Scientist: The target is a bacterial TfoX/Sxy family protein: MPPDPTLVIRLREACLPHGAVEKSMFGGLAFMVRGHMACGILGRDLMARVGPPAAAAALGRPGVRPMDFTGRPLAGYLYVGPAGTRTDRMLADWVRACVSFVGSLPPRTTGSPRRRAPGKKSGTAGVKAAKSGSRRSPRG

The starting nanobody, numbered sequentially, is: DVQLVESGGGLVQPGGSLRLSCAASESDFRYFFMAWYRQGPGEQRELVAVIDFGGDTEYADSVKGRFTISRDNAKNMVYLLMSNLRPEDTAVYYCNRDMDGPWGQGTQVTVSS

Computed backbone of the complex, before any changes:
Amino acid sequence: MPPDPTLVIRLREACLPHGAVEKSMFGGLAFMVRGHMACGILGRDLMARVGPPAAAAALGRPGVRPMDFTGRPLAGYLYVGPAGTRTDRMLADWVRACVSFVGSLPPRTTGSPRRRAPGKKSGTAGVKAAKSGSRRSPRG
Amino acid sequence: DVQLVESGGGLVQPGGSLRLSCAASESDFRYFFMAWYRQGPGEQRELVAVIDFGGDTEYADSVKGRFTISRDNAKNMVYLLMSNLRPEDTAVYYCNRDMDGPWGQGTQVTVSS
């Protein structure tokens, strides 16, 4: 089942301020923050990774269901149906909770040998030309 | 539909290791979650390990510290590295996706002295 086009647009908007990276999934979309899956869309539902304490506290809210594998809840993940994402404010609140949780985790490095421009901690990486130019010893 | 093919099972002594593999028949193997399950003789299928798209994992208490689930989205593969195997780990092992997938044939793991 394809993801709901309206929810896609709304979630993209909500995720934009957080710098999330969108990835296509079979049957849905995911938004990545620091290499972790923060949230996504499956059909008409939001998948939200808010972490175990927040997920437990959210049960009972409109549209909220635990993520469940054969009757075993996967702690920290929720499905949130349309009743829980009815307004853009509700959706933004879910996104903020997701980003807050995954932002508390150690970043996932994919084993990529080179993480240049993309925000080495120091954050000054953008000054490209300056050093790429020439220090490679060869030029004397 | 998507068909998942498990492999890598076999007969192993207690304390031994095996690596199970799961391949999809389709080119798009990018689900939110992939999981390994197992079913012993006369038992219900039980969840063993789950991995989300980003690589974060959860395990059944009975296998924590001994089993490692991993995925390679570029190769459409999911793996289960099983170490320090015990007779209680004897089962047919299945991989599956999210909540809505057909089951494959599974791969038999037998731990016997």

Colleague: All structures and effects on binding here are computed predictions, not laboratory measurements.

Scientist: The first trial is Gly54Tyr in CDR2, where the glycine backbone hydrogen-bonds to target Arg108. What happens?

Colleague: Predicted affinity decreases sharply. No reliable binding arrangement emerges, perhaps because the ring needs more room than this spot offers.

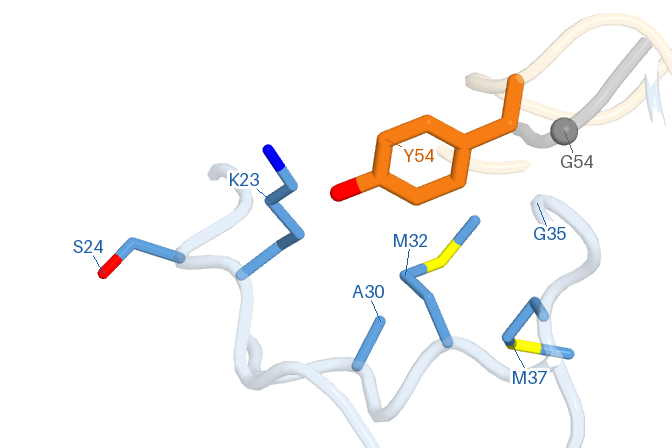
Gly54Tyr near target Met32, Gly35 and Met37, with the old residue gray, the new orange and the target blue. The close-ups each come from a single predicted structure, whose polar contacts are dashed; the text counts only contacts that most of the models share.

Scientist: What about Phe53Lys? That CDR2 ring rests against target Lys23, Met25, Met32 and Met37.

Colleague: It is predicted to be very harmful. The placement becomes uncertain, and a positive charge probably suits neither the methionines nor the nearby lysine.

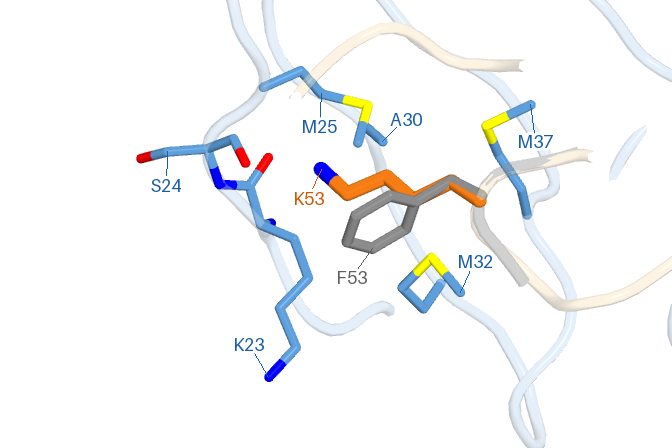
Phe53Lys, overlaid on the earlier pose, near target Lys23, Met25, Met32 and Met37.

Scientist: And Phe33Trp in CDR1? The phenylalanine touches target Met37, Met67, Phe69, Leu74 and Tyr77.

Colleague: The calculation disfavors it. Tryptophan trades target Met37 for Met47, the nanobody shifts, and its Asp52 stops resting against target Tyr77. The larger ring may fit this hydrophobic patch less well.

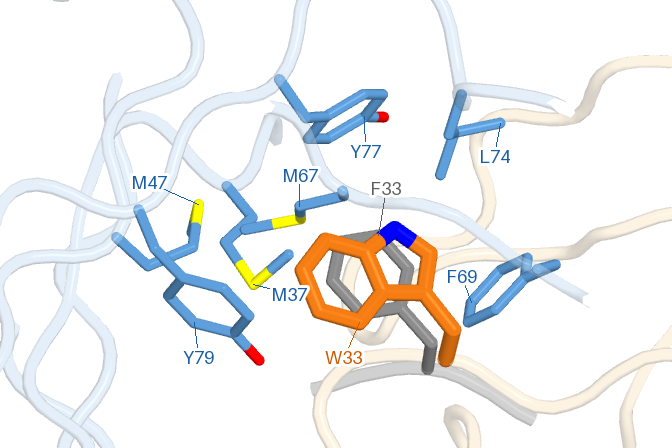
Phe33Trp near target Met37, Met47, Phe69 and Tyr77.

Scientist: Next come Phe53Pro, Gly54Ser and Met99Lys together. Phe53 lies on the target's methionines, Gly54 bonds to target Arg108, and Met99 in CDR3 has no stable contact.

Colleague: Predicted affinity increases, making this the running best. Pro53 retains target Met25 and Met37. Ser54 keeps the Arg108 bond, meets target Met32 and His36, and hydrogen-bonds to the Met37 backbone. Lys99 forms a backbone-to-backbone hydrogen bond with target Phe69 and touches Thr70 and Gly71.

Elsewhere, nanobody Glu58 gains a hydrogen bond to the target's Ala75 backbone, while nanobody Asp52 loses its salt bridge to target Arg49. The added hydrogen bonds may outweigh that loss, but no single mutation can take the credit.

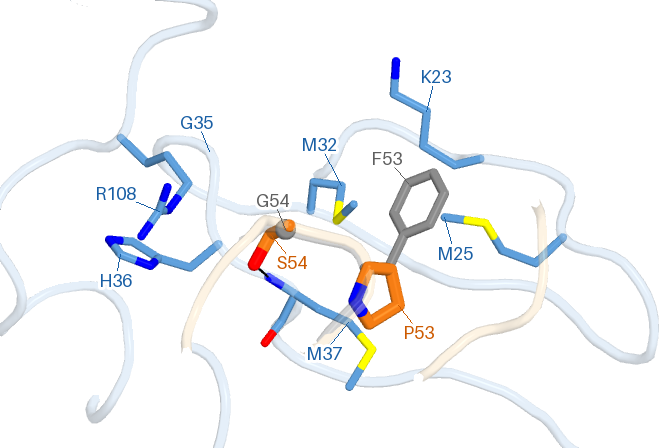
Gly54Ser and Phe53Pro near target Met25, Met32, His36, Met37 and Arg108.

Scientist: On that design, how does Glu58Gln fare? This CDR2 glutamate touches target Leu74 and Ala75, with that backbone bond.

Colleague: It is predicted to be helpful and joins the running best. The pose moves, but glutamine makes the same contacts, so they don't explain the gain. A neutral amide may be easier to bury beside leucine.

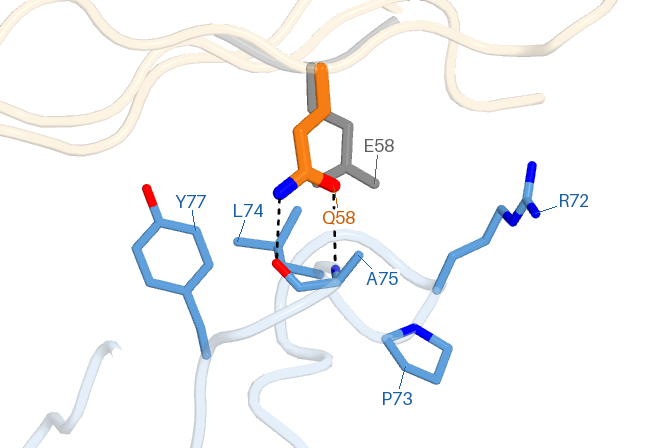
Glu58Gln near target Leu74 and Ala75.

Scientist: What of Asp52Ser with Arg97Thr? Asp52 in CDR2 hydrogen-bonds to target Tyr77, and Arg97 in CDR3 grazes target Phe69.

Colleague: The pair is strongly disfavored by the calculation, which settles on no dependable complex. Serine may be too short to reach Tyr77, though either mutation could be responsible.

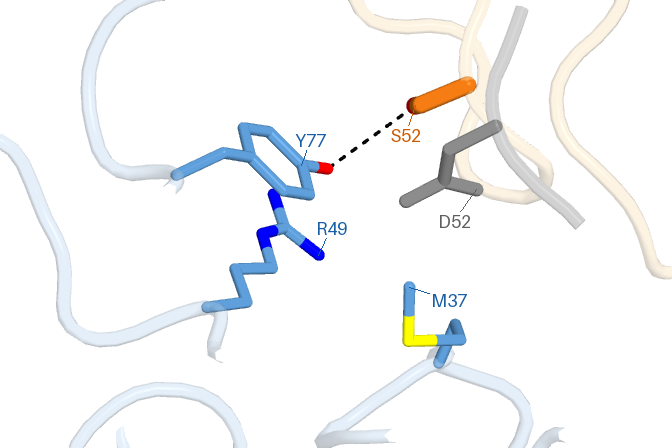
Asp52Ser near target Met37, Arg49 and Tyr77.

Scientist: Consider Phe33Gly, Arg97Ser and Lys99Gly. Phe33 occupies the hydrophobic patch, Arg97 brushes target Phe69, and Lys99 follows the target's Phe69 to Gly71 loop.

Colleague: Predicted affinity decreases steeply. There is no trustworthy pose to inspect. Removing the ring plausibly leaves a cavity, and the glycines may also loosen the nanobody's loops.

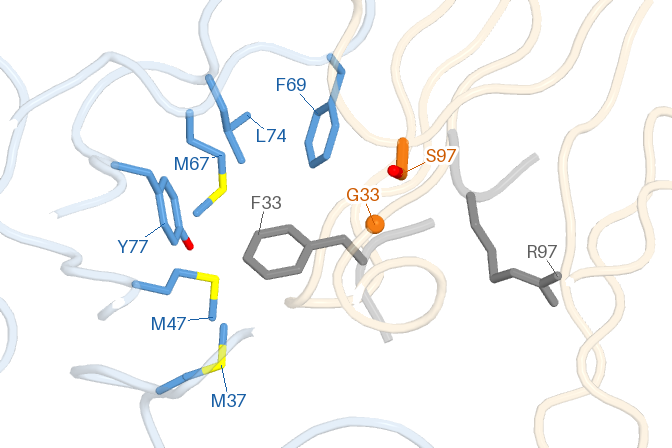
Phe33Gly and Arg97Ser, with target Met37, Met67, Phe69, Leu74 and Tyr77.

Scientist: How about Arg30Gln, Ser54Asn and Lys99Leu? Arg30 in CDR1 has no lasting contact now, Ser54 bonds to target Met37 and Arg108, and Lys99 to target Phe69.

Colleague: Together they are predicted to be very harmful. The binding arrangement is unresolved. Asparagine might crowd position 54, as tyrosine seemingly does, but its effect isn't isolated.

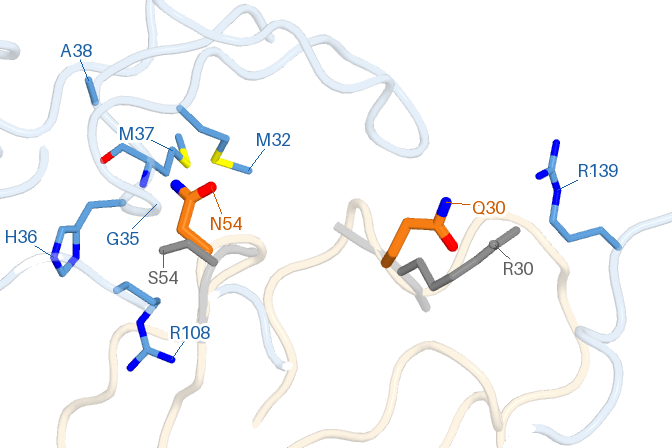
Ser54Asn and Arg30Gln, overlaid on the earlier pose, with target Met32, His36, Met37 and Arg108.

Scientist: Take Phe32Tyr with Gln58Asp. Phe32 in CDR1 leans on target Phe26, and Gln58 on target Leu74 and Ala75.

Colleague: Predicted affinity decreases. Tyr32 keeps its partner, but Asp58 only skims Ala75, without the hydrogen bond. The pose shifts, reducing contact between nanobody Ser54 and target Met37. Aspartate's shorter reach is a plausible cause, although tyrosine may contribute.

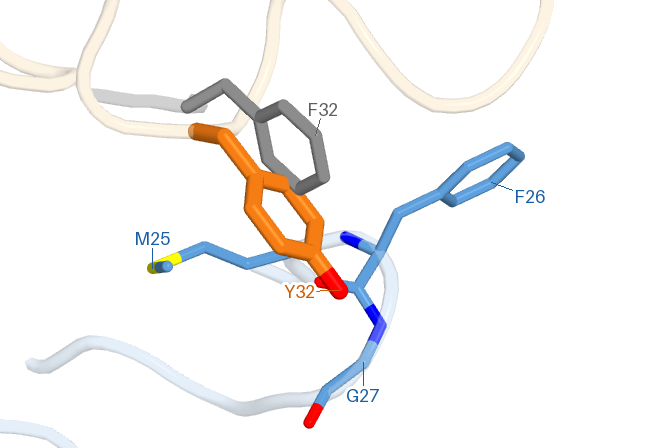
Phe32Tyr near target Met25 and Phe26.

Scientist: And Phe32Tyr and Gln58Asp plus Asp98Gly? Asp98 in CDR3 only brushes target Phe69.

Colleague: This too is disfavored against the running best. Gly98 lightly touches target Phe69 and Thr70, and nanobody Tyr31 gains target Ser24. Asp58 again lacks the Ala75 bond, which those additions apparently cannot replace.

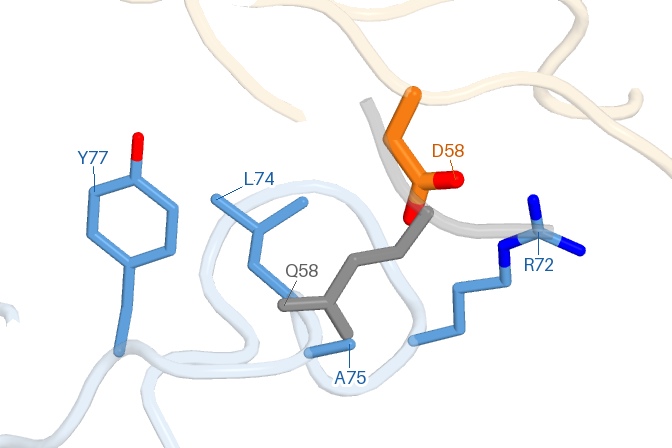
Gln58Asp near target Arg72, Leu74 and Ala75.

Scientist: What do Tyr31Leu and Phe33Asn do? Tyr31 in CDR1 covers target Lys23, Met25 and Met32, while Phe33 sits in its hydrophobic patch.

Colleague: The calculation disfavors them heavily. Leu31 finds no steady partner, and Asn33 keeps only target Met67. As the nanobody shifts, its framework Tyr37 loses a hydrogen bond to the target's Thr70 backbone. Both rings probably supply broad nonpolar contact that these replacements cannot match.

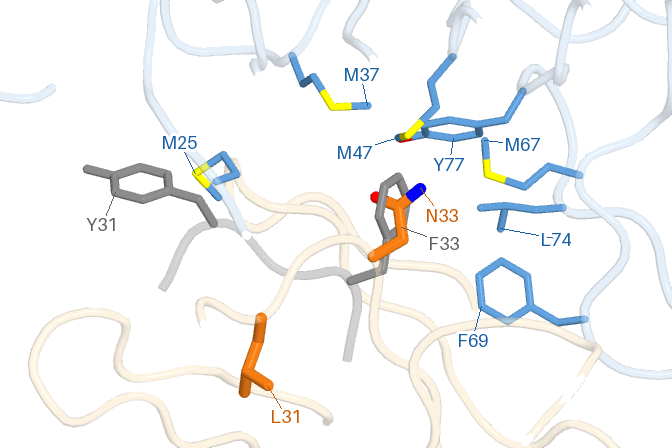
Phe33Asn and Tyr31Leu, with target Met25, Met37, Met67 and Phe69.

Scientist: Then Asp56Tyr in CDR2? The aspartate hydrogen-bonds to target His36 and forms salt bridges with target Arg49 and Arg108.

Colleague: A large decrease in affinity is predicted. Tyrosine lies against target Arg49 and Tyr77 but makes none of those polar bonds. The paired arginines appear to need a negative partner.

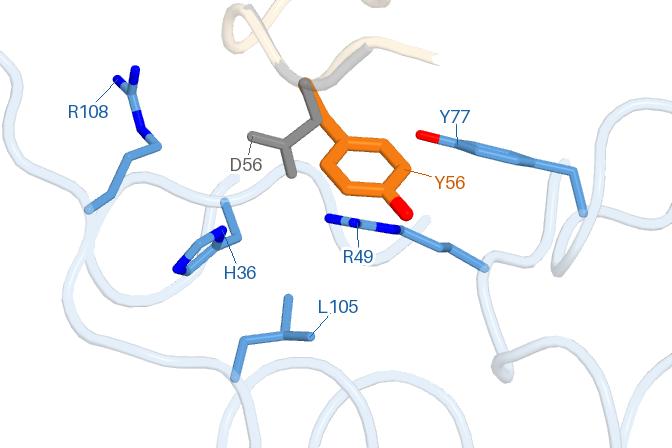
Asp56Tyr near target His36, Arg49, Tyr77 and Arg108.

Scientist: What about Asp52Phe with Asp56Asn? Asp52 bonds to target Tyr77, and Asp56 to the histidine and arginines.

Colleague: They are predicted to be severely harmful. No credible pose remains. Asparagine cannot form salt bridges, and phenylalanine cannot keep the Tyr77 hydrogen bond, so either could matter.

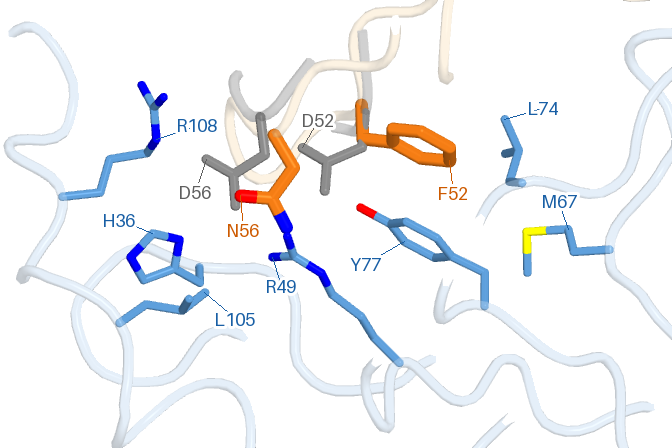
Asp56Asn and Asp52Phe, overlaid on the earlier pose, near target His36, Arg49, Tyr77 and Arg108.

Scientist: And Gly55Ala? This CDR2 glycine's backbone hydrogen-bonds to target Arg108.

Colleague: It is predicted to be harmless, with no clear gain, so the running best keeps glycine. The bond survives a shift in pose, suggesting there is room for a methyl group.

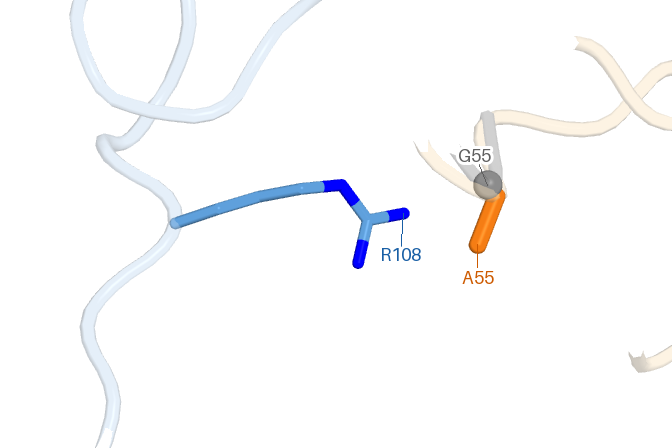
Gly55Ala near target Arg108, with the old binder overlaid on the new pose.

Scientist: How about Asp28Leu in CDR1 with Thr57Ala in CDR2? Neither old residue consistently touches the target in the running best.

Colleague: The calculation favors the pair, and both carry forward. Leu28 grazes target Phe26, Ala57 makes no stable contact, and the pose moves, costing nanobody Gly55 its bond to target Arg108. Leucine may suit the aromatic neighbor, but these contacts hardly explain the gain.

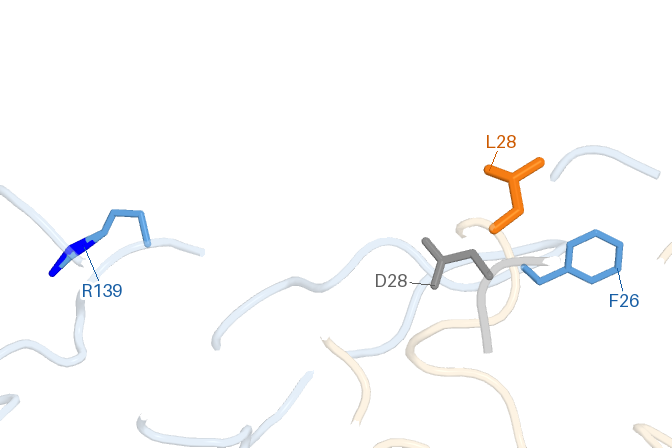
Asp28Leu, with target Phe26 and Arg139.

Scientist: Which design is best overall?

Colleague: That one, combining Asp28Leu, Phe53Pro, Gly54Ser, Thr57Ala, Glu58Gln and Met99Lys. It is predicted to bind far better than the start, with a confidently modelled interface: DVQLVESGGGLVQPGGSLRLSCAASESLFRYFFMAWYRQGPGEQRELVAVIDPSGDAQYADSVKGRFTISRDNAKNMVYLLMSNLRPEDTAVYYCNRDKDGPWGQGTQVTVSS

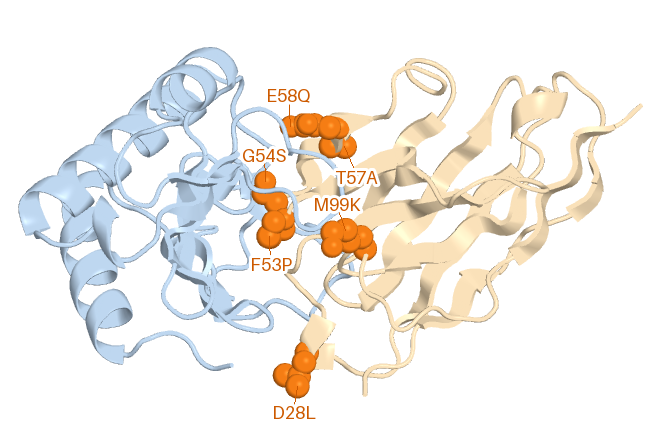
The final complex, with the target pale blue, the nanobody pale orange and the mutated side chains as orange spheres.

Scientist: So what does this target want from a binder?

Colleague: The predictions favor phenylalanine at nanobody position 33 for the hydrophobic patch, with aromatics at 31 and 32 over the target's Lys23 to Phe26 stretch. In CDR2 they favor aspartate at 56 for the target's arginines, aspartate at 52 for its Tyr77, and neutral glutamine at 58 reaching its Ala75 backbone. Compact Pro53 and Ser54 are favored as a set with Lys99, which holds the target's Phe69 to Gly71 loop alongside framework Tyr37.

They argue against tryptophan at 33, lysine at 53, bulk at 54 and losing the charge at 56. Shrinking 33 or 58 and replacing Asp52 also look risky, though that evidence comes only from combined mutations.